Client: The target is an SCP2 domain-containing protein: MLSIQKGEDLLSITLNNILSFRKDEKEFINLVVNWNKNIIIEILDFYLIEVIFNGNQISFKTNNFDKKIHLKVQLDLQTFLDIAYLRVNPISAVLKRRLRIKGLLKIRTLLKFMKIFLESMKMVAANPNLNYYEQNKKTR

The starting design is a 71-residue minibinder: EDSSDEEAIMLLLFIFDFNFPLNNSPEFKKLKEEFFKFADKVKSTTSPSKLSKEDREKLRDFQRELIKILQ

Predicted complex (target, then binder):
């Protein structure tokens, strides 16, 4: 049975809520069951979080990170948001050096990690009433 | 640094956008409306890109209240 542990910070709570939205969906369960990865997201000079996939549990840490890290991603907040709102493809971000990744099988791990959140990203991107980031983005 | 304040606002906009489909409570909607007004006010000021001490404290209050609502 898949379980998702509550986070303590806003980003962890948000990721938990995104994942919990799909927790009973068969396709989502098949995607994460028996997948074991420790993934660090570093938003440069701003935020650091570990997302832990343990085969039947998903959890989060903001400190005391695990020694074994399968994927580490480093990006600035603008790039993180551009990926989340489906403005930038993560592979393109790697090629343009906006996203740095580290780890064995890092591309495969990155793509699966993105696929896990894809449905929520599509929902927000498709709804103009849910796109406050774009409404407040400074572009000139 | 100045970018830290702007980044905090942008992150909160993201958090509101991505939690809205999942949390439709009156408390969440009210806090979102108040934060949107706060963000518009900050965006429209003629001051430097850095938040005042008062506005930075309000930003922290929004963060605390959002954590309470979303937990």
């Amino acid at each position: 049975m898949l379980s998702i542990q509550k986070g303590e910070d806003l980003l962890s709570i948000t990721l938990n809520n995104i994942l919990s939205f799909r927790k009973d969906e068969k396709e989502f369960i098949n995607l994460v069951v028996n997948w074991n990865k420790n993934i660090i997201i570093e938003i440069l000079d701003f935020y650091l979080i570990e997302v832990i996939f343990n085969g039947n549990q998903i959890s989060f840490k903001t400190n005391n990170f695990d020694k074994k890290i399968h994927l580490k991603v480093q990006l600035d907040l603008q790039t993180f948001l551009d990926i989340a709102y489906l403005r930038v493809n993560p592979i393109s971000a790697v090629l343009k050096r906006r996203l740095r990744i580290k780890g064995l099988l890092k591309i495969r791990t990155l793509l699966k990690f993105m696929k896990i959140f894809l449905e929520s990203m599509k929902m927000v991107a498709a709804n103009p009433n849910l796109n406050y980031y774009e409404q407040n983005k400074k572009t000139r | 640094e100045d970018s830290s304040d702007e980044e905090a606002i942008m992150l909160l906009l993201f958090i509101f956008d991505f939690n809205f489909p999942l949390n439709n409570s009156p408390e969440f909607k009210k806090l979102k409306e108040e934060f949107f007004k706060f963000a518009d006010k900050v965006k429209s000021t003629t001051s430097p890109s850095k938040l005042s001490k008062e506005d930075r404290e309000k930003l922290r209050d929004f963060q605390r209240e959002l954590i309470k609502i979303l937990q």

Consultant: Every structure and every statement about binding here comes from computation, not from measurement.

Client: The first step makes three substitutions in the binder's first helix: glutamate 7 to aspartate, leucine 11 to proline and asparagine 19 to alanine. What happens?

Consultant: Predicted affinity decreases sharply, so the start remains the working design. The pose shifts. The shorter Asp7 keeps the target's Phe46 but loses Leu77, and Ala19 cannot make the hydrogen bonds Asn19 made to the target's Thr14 and Asn17. Pro11 touches Phe46 and Leu77, but proline lacks the backbone NH a helix needs. Any of these could contribute.

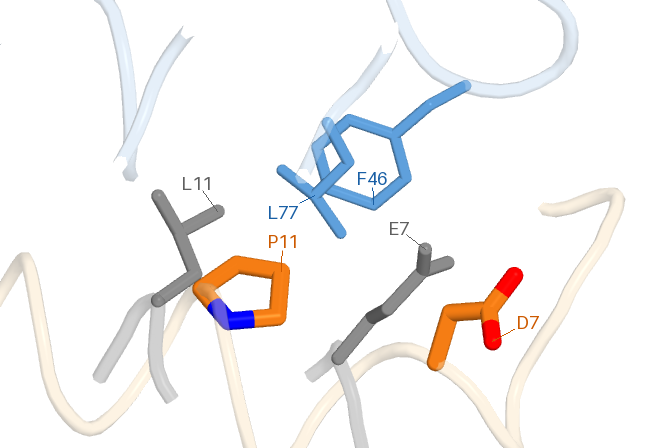
Leucine 11 to proline and glutamate 7 to aspartate near the target's Phe46 and Leu77, with old side chains gray, new ones orange and target residues blue. In every panel, a dashed line is a polar contact in that particular model; the discussion ignores those that don't recur across predictions.

Client: What about lysine 32 to glutamate, in the second helix?

Consultant: Predicted affinity is lower, and Lys32 stays. Both side chains rest against the target's Tyr132, so the contacts don't explain the loss. The reversed charge may be responsible.

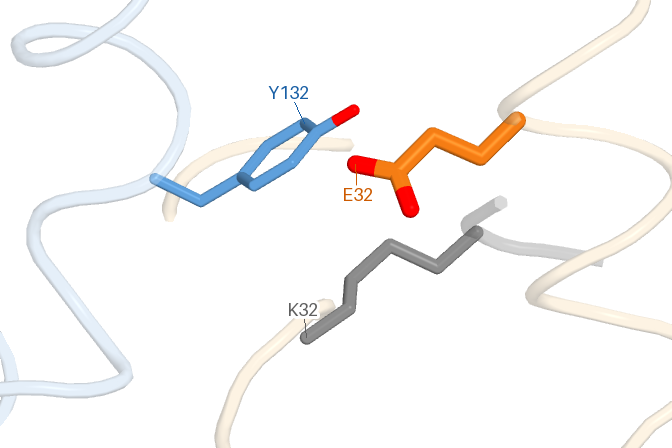
Lysine 32 to glutamate, beside the target's Tyr132.

Client: Next come aspartate 17 to tryptophan, phenylalanine 18 to glutamine and, in the following loop, leucine 22 to isoleucine.

Consultant: This design is predicted to bind far more weakly and is dropped. Asp17 hydrogen-bonded to the target's Tyr85 and the backbone of Tyr132 and Tyr133; in the shifted pose, Trp17 only grazes the target. Phe18 lay against the target's Ile18, Ala84, Tyr85, Met121 and Val124, a largely hydrophobic patch, while polar Gln18 reaches just Thr14 and Ile18. Ile22 settles against the target's Asn17. Losing both polar and hydrophobic anchoring is the likely cost.

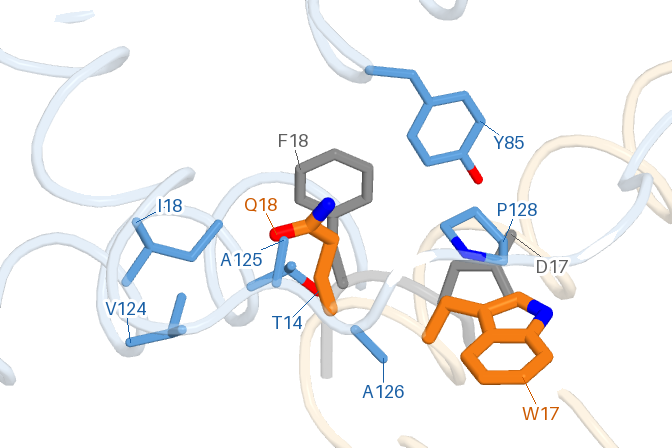
Phenylalanine 18 to glutamine and aspartate 17 to tryptophan, with target residues including Thr14, Ile18, Tyr85 and Val124.

Client: And aspartate 17 to glutamine, phenylalanine 20 to leucine and aspartate 40 to asparagine?

Consultant: Predicted affinity decreases, so the working design stands. Gln17 keeps the hydrogen bond to the target's Tyr85 but loses those to the backbone, perhaps because an amide accepts them less readily than a carboxylate. Leu20 meets the target's Phe21 and Ser120, where Phe20 only brushed Leu130, and Asn40 loses a faint touch on the target's Asn136. The blame can't be assigned to one substitution.

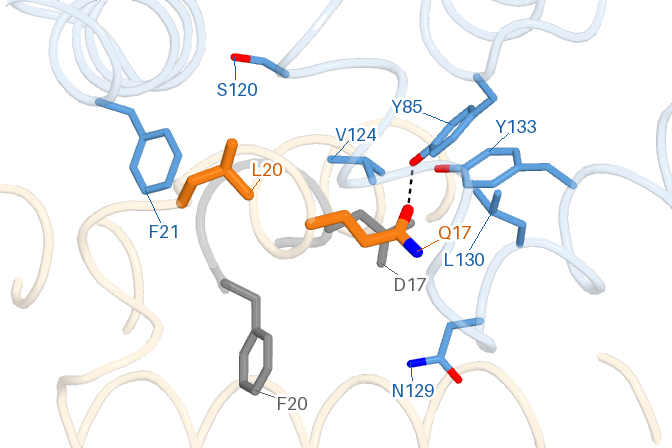
Aspartate 17 to glutamine and phenylalanine 20 to leucine, with the target's Phe21, Tyr85, Ser120 and Leu130.

Client: What does leucine 11 to phenylalanine do?

Consultant: Predicted affinity increases, and this becomes the working design. The binder's Leu11 touched only the target's Phe46, whereas Phe11 reaches Leu10, Phe46, Tyr47 and Leu77. The binder's Phe14 also gains the target's Leu11. The larger ring appears to fill a hydrophobic, partly aromatic site that leucine left underused.

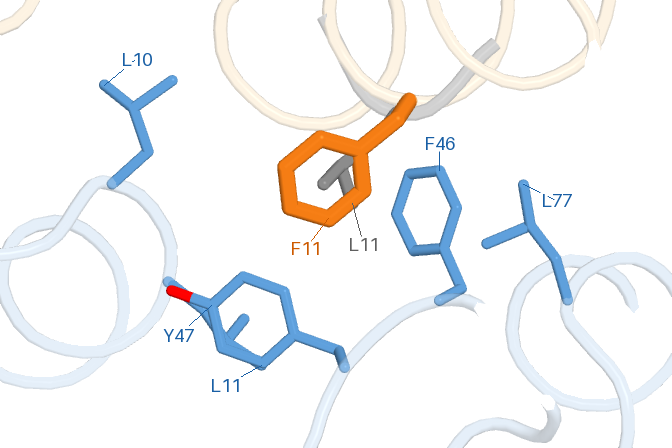
Leucine 11 to phenylalanine, among the target's Leu10, Leu11, Phe46, Tyr47 and Leu77.

Client: Then aspartate 2 to methionine near the N-terminus, glutamate 7 to lysine, and isoleucine 67 to leucine in the third helix?

Consultant: The design is predicted to bind more tightly, and all three join Phe11 in the working design. Asp2 had no lasting contact, but Met2 lies against the target's Leu77 and Gln78, extending the nonpolar coverage. Lys7 keeps the target's Phe46 and Leu77, as its long aliphatic stem allows, and Leu67 keeps the target's Leu10. Met2 is the most visible change, though its contribution isn't isolated.

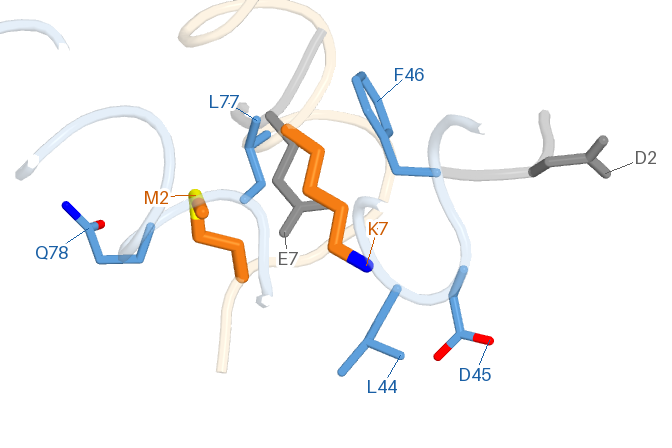
Glutamate 7 to lysine and aspartate 2 to methionine, near the target's Asp45, Phe46, Leu77 and Gln78.

Client: How does proline 21 to glutamine fare, in the loop after the first helix?

Consultant: Predicted affinity is about the same, so Pro21 stays. Gln21 preserves the contact with the target's Phe21 and adds a hydrogen bond to the backbone of the target's Asn17. That bond may merely replace one to water.

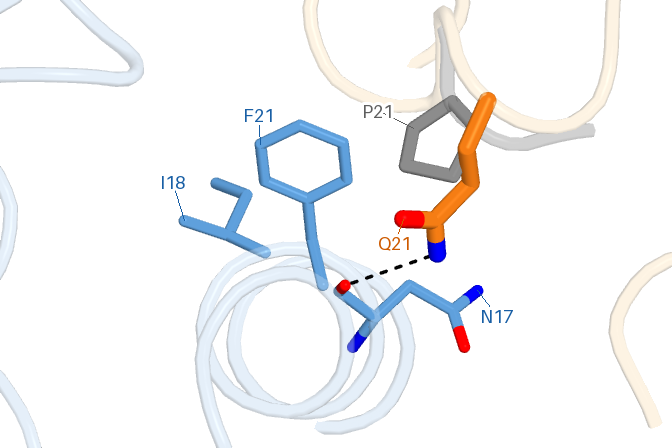
Proline 21 to glutamine, beside the target's Asn17, Ile18 and Phe21.

Client: Suppose proline 21 to glutamine comes with methionine 10 to tyrosine and phenylalanine 62 to leucine.

Consultant: There is no real change in predicted affinity, and none is kept. Tyr10 leans on the target's Tyr133, as Met10 did. Gln21 again bonds to the target's Asn17 backbone, now packing against that residue in place of Phe21. Binder position 62, in the third helix, stays clear of the target either way.

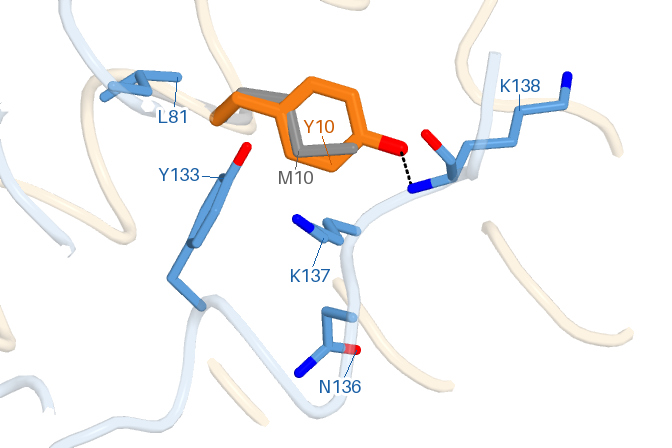
Methionine 10 to tyrosine, with target residues including Leu81, Tyr133 and Asn136.

Client: And methionine 10 to tyrosine by itself?

Consultant: Predicted affinity again holds level, and Met10 remains. Either side chain meets the target's Tyr133. The ring finds no additional partner, which may be why it adds nothing.

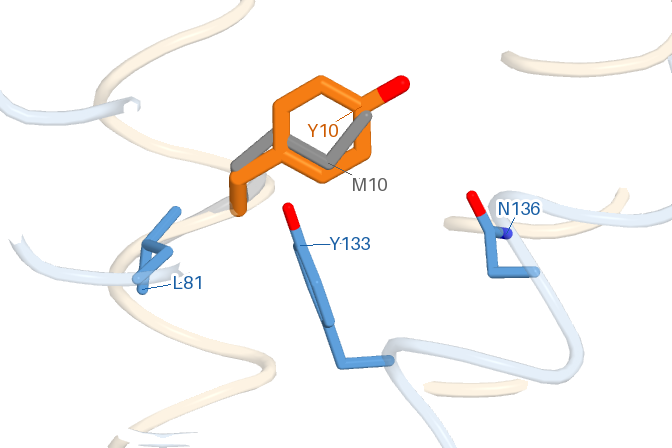
Methionine 10 to tyrosine, near the target's Leu81, Tyr133 and Asn136.

Client: What about leucine 70 to tyrosine, at the end of the third helix?

Consultant: It is predicted to bind about as tightly, so Leu70 is retained. Tyr70 keeps the contact with the target's Ile13, and its backbone hydrogen-bonds to the target's Lys6. Elsewhere, the binder's Pro21 and Leu22 gain contacts while its Ile15 and Lys43 lose some, with no evident net benefit.

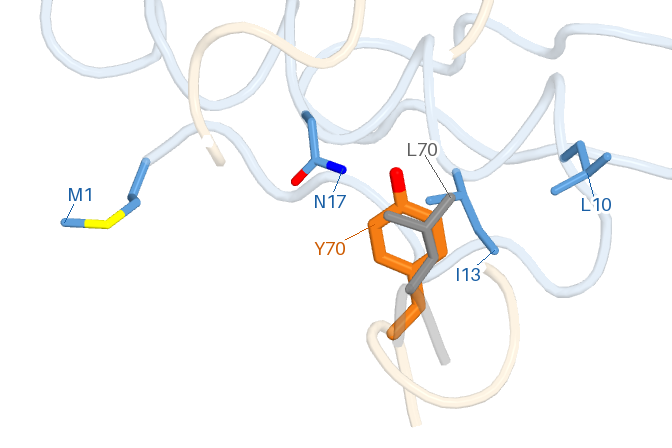
Leucine 70 to tyrosine, with the target's Leu10, Ile13 and Asn17.

Client: And lysine 41 to arginine, in the second helix?

Consultant: Predicted affinity is essentially unchanged, and the substitution is left out. Neither side chain holds a contact with the target, and the positive charge is conserved.

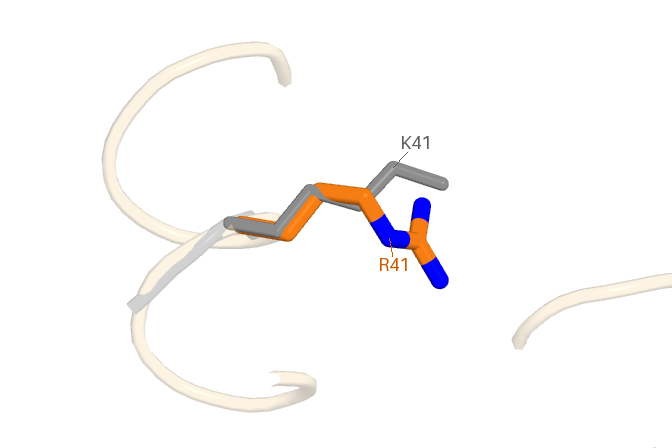
Lysine 41 to arginine, with no target residue near enough to be drawn.

Client: What happens with glutamine 71 to tyrosine, at the C-terminus?

Consultant: Predicted affinity stays much the same, as does the working design. Gln71 barely reached the target's Glu8; Tyr71 lies against Glu8 and Ile13 and bonds through its backbone to the target's Lys6. However, the binder's Asp17 loses its bond to the target's Tyr133 backbone, and its Leu13 leaves Asn136. Gains and losses may cancel.

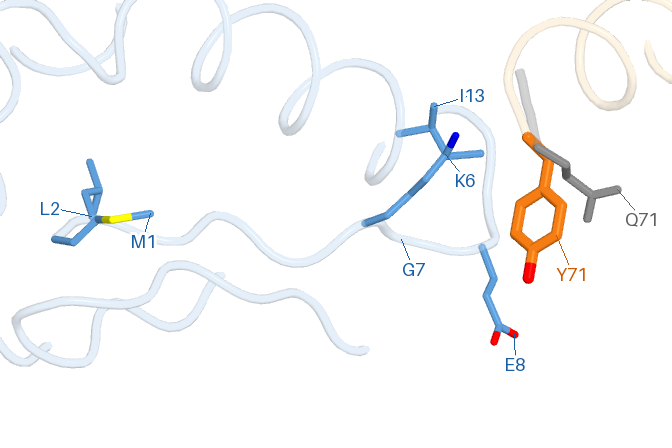
Glutamine 71 to tyrosine, near the target's Lys6, Glu8 and Ile13.

Client: The next step combines leucine 13 to phenylalanine, isoleucine 15 to threonine and glutamine 71 to proline.

Consultant: Predicted affinity hardly moves, and none is carried forward. Phe13 covers the same target residues as the binder's Leu13: Tyr132, Tyr133 and Asn136. The smaller, polar Thr15 gives up the target's Leu10 and only skims Thr14, while Pro71 picks up the target's Asn17. The binder's Asn19 also loses its bond to Thr14. Opposing effects could be hidden here.

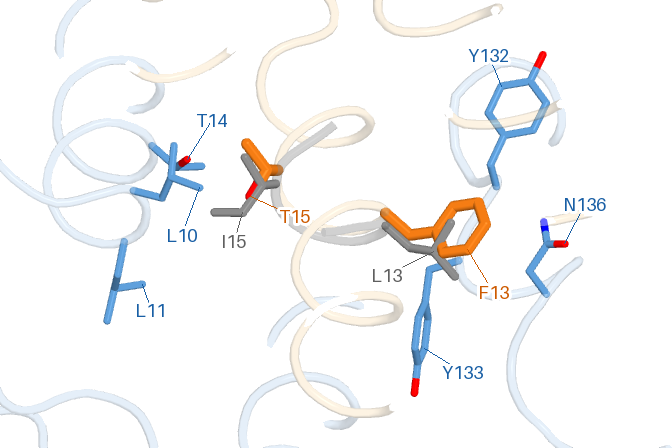
Leucine 13 to phenylalanine and isoleucine 15 to threonine, with the target's Leu10, Thr14, Tyr132, Tyr133 and Asn136.

Client: What about asparagine 19 to lysine alone?

Consultant: The design is predicted to bind more weakly, so Asn19 stays. Its short amide hydrogen-bonded to the target's Thr14 and Asn17. Lys19 loses both, making a backbone-to-backbone bond with the target's Val124 instead. The pose shifts, and the binder's Asp17 no longer packs against the target's Tyr85. Asn19 probably helps hold the helix in position, which would also fit the earlier shift in the design containing Ala19.

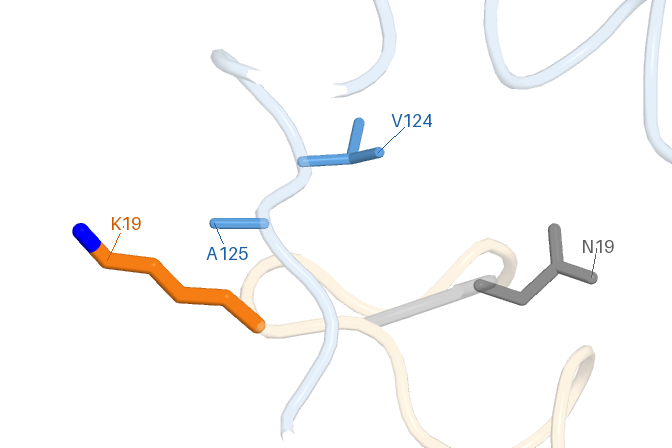
Asparagine 19 to lysine near the target's Val124 and Ala125, with the old binder laid onto the new pose.

Client: And phenylalanine 14 to valine, aspartate 40 to asparagine and lysine 43 to glutamine?

Consultant: Predicted affinity is lower, and the step is set aside. Phe14 spanned the target's Leu11, Phe80, Leu81, Ala84 and Tyr85, but the small Val14 reaches only Leu81 and Tyr85. Asn40 loses the hydrogen bond that Asp40 makes to the target's Tyr132 in the working design, and position 43 moves from the target's Thr139 to Arg140. An underfilled hydrophobic pocket is a plausible cause, although Val14 isn't tested alone.

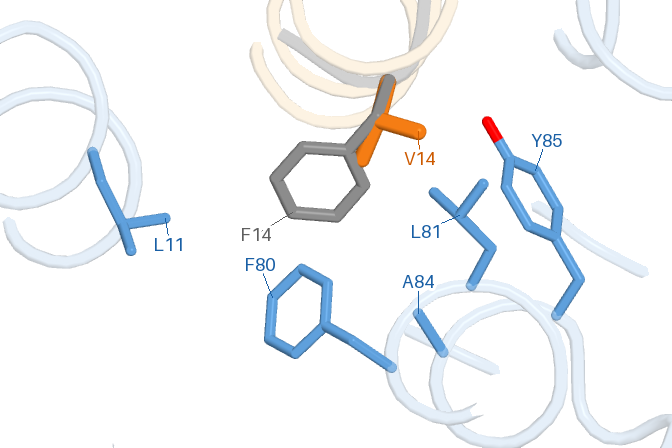
Phenylalanine 14 to valine, among the target's Leu11, Phe80, Leu81, Ala84 and Tyr85.

Client: How about proline 21 to alanine, phenylalanine 36 to lysine and lysine 41 to arginine?

Consultant: Predicted affinity is comparable, and the working design stands. Ala21 only just reaches the target's Phe21, and Arg41 again has no partner. In the second helix, Lys36 exchanges the ring's contact with the target's Tyr132 for a hydrogen bond to the Asn129 backbone. That aromatic pairing appears replaceable.

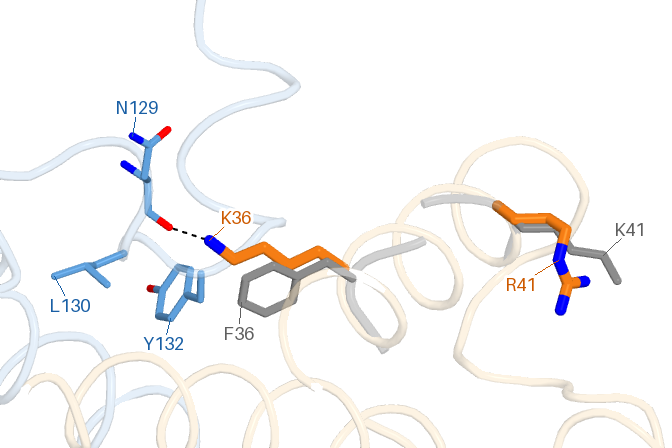
Phenylalanine 36 to lysine and lysine 41 to arginine, with the target's Asn129, Leu130 and Tyr132.

Client: Then aspartate 17 to tyrosine, asparagine 23 to aspartate and phenylalanine 36 to leucine?

Consultant: No clear difference in predicted affinity emerges, and none is adopted. Tyr17 gives up all of Asp17's hydrogen bonds but lies against the target's Tyr85 and Leu130. Asp23, in the loop, loses a marginal touch on Leu130, and Leu36 falls away from the target's Tyr132. The ring's packing may compensate for the lost bonds, so the earlier losses with Trp17 and Gln17 don't show that aspartate is indispensable.

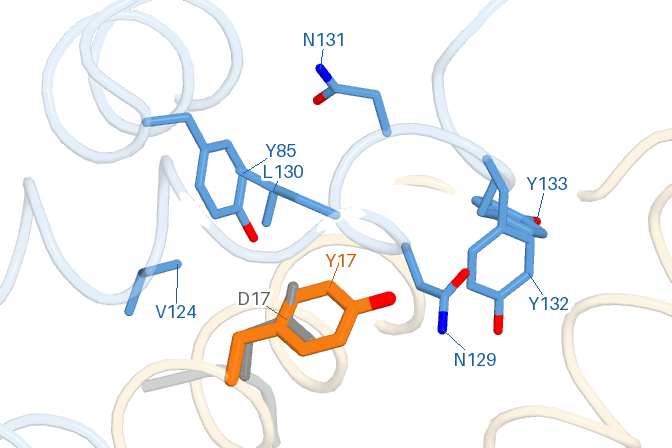
Aspartate 17 to tyrosine, with target residues including Tyr85, Leu130, Tyr132 and Tyr133.

Client: And aspartate 40 to methionine?

Consultant: Predicted affinity remains about level, so Asp40 stays. Met40 trades the hydrogen bond to the target's Tyr132 for packing against Asn136 and Thr139. That bond seems exchangeable, which cautions against blaming Asn40 for the earlier decreases.

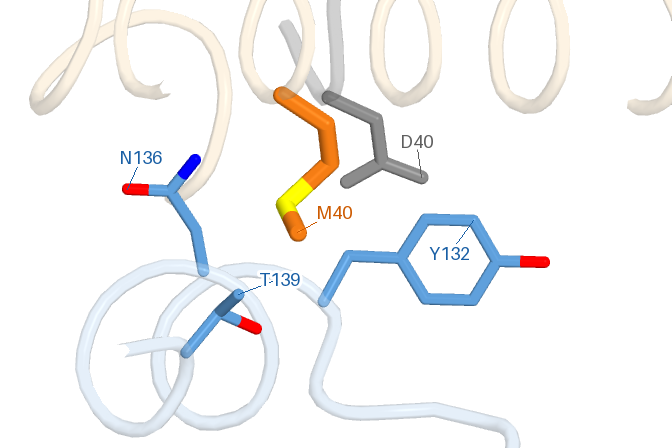
Aspartate 40 to methionine, near the target's Tyr132, Asn136 and Thr139.

Client: Which design is best overall?

Consultant: The one carrying Met2, Lys7, Phe11 and Leu67. Its predicted affinity is far higher than that of the start, and its interface is modelled with confidence.

Its sequence is: EMSSDEKAIMFLLFIFDFNFPLNNSPEFKKLKEEFFKFADKVKSTTSPSKLSKEDREKLRDFQRELLKILQ

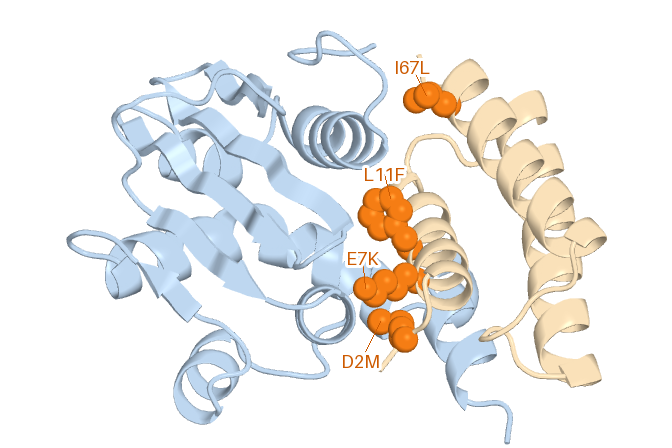
The whole final complex, with the target pale blue, the binder pale orange and side chains that differ from the start as orange spheres.

Client: So what does this target want from a binder?

Consultant: The predictions favor a first helix with large hydrophobic side chains at binder positions 11, 14 and 18. Phe11, against the target's Leu10, Phe46, Tyr47 and Leu77, is the one gain traced to a single substitution. Phe14 covers the target's Phe80, Leu81, Ala84 and Tyr85, and Phe18 extends to Met121 and Val124. Met2 and Lys7 near the target's Leu77, with Leu67 on its Leu10, are favored as a group.

For polar contacts, the predictions favor Asn19 bonding to the target's Thr14 and Asn17. Asp17 suits the target's Tyr85 and nearby backbone, though a design with tyrosine there does about as well. Binder positions 10, 21, 36, 40, 41, 70 and 71 look more tolerant, and extra contacts there bring no predicted gain.

Avoid lysine at 19 and glutamate at 32, each of which lowers predicted affinity alone. On the less direct evidence of combined substitutions, also avoid proline at 11, a small side chain at 14, a polar one at 18, and tryptophan or glutamine at 17.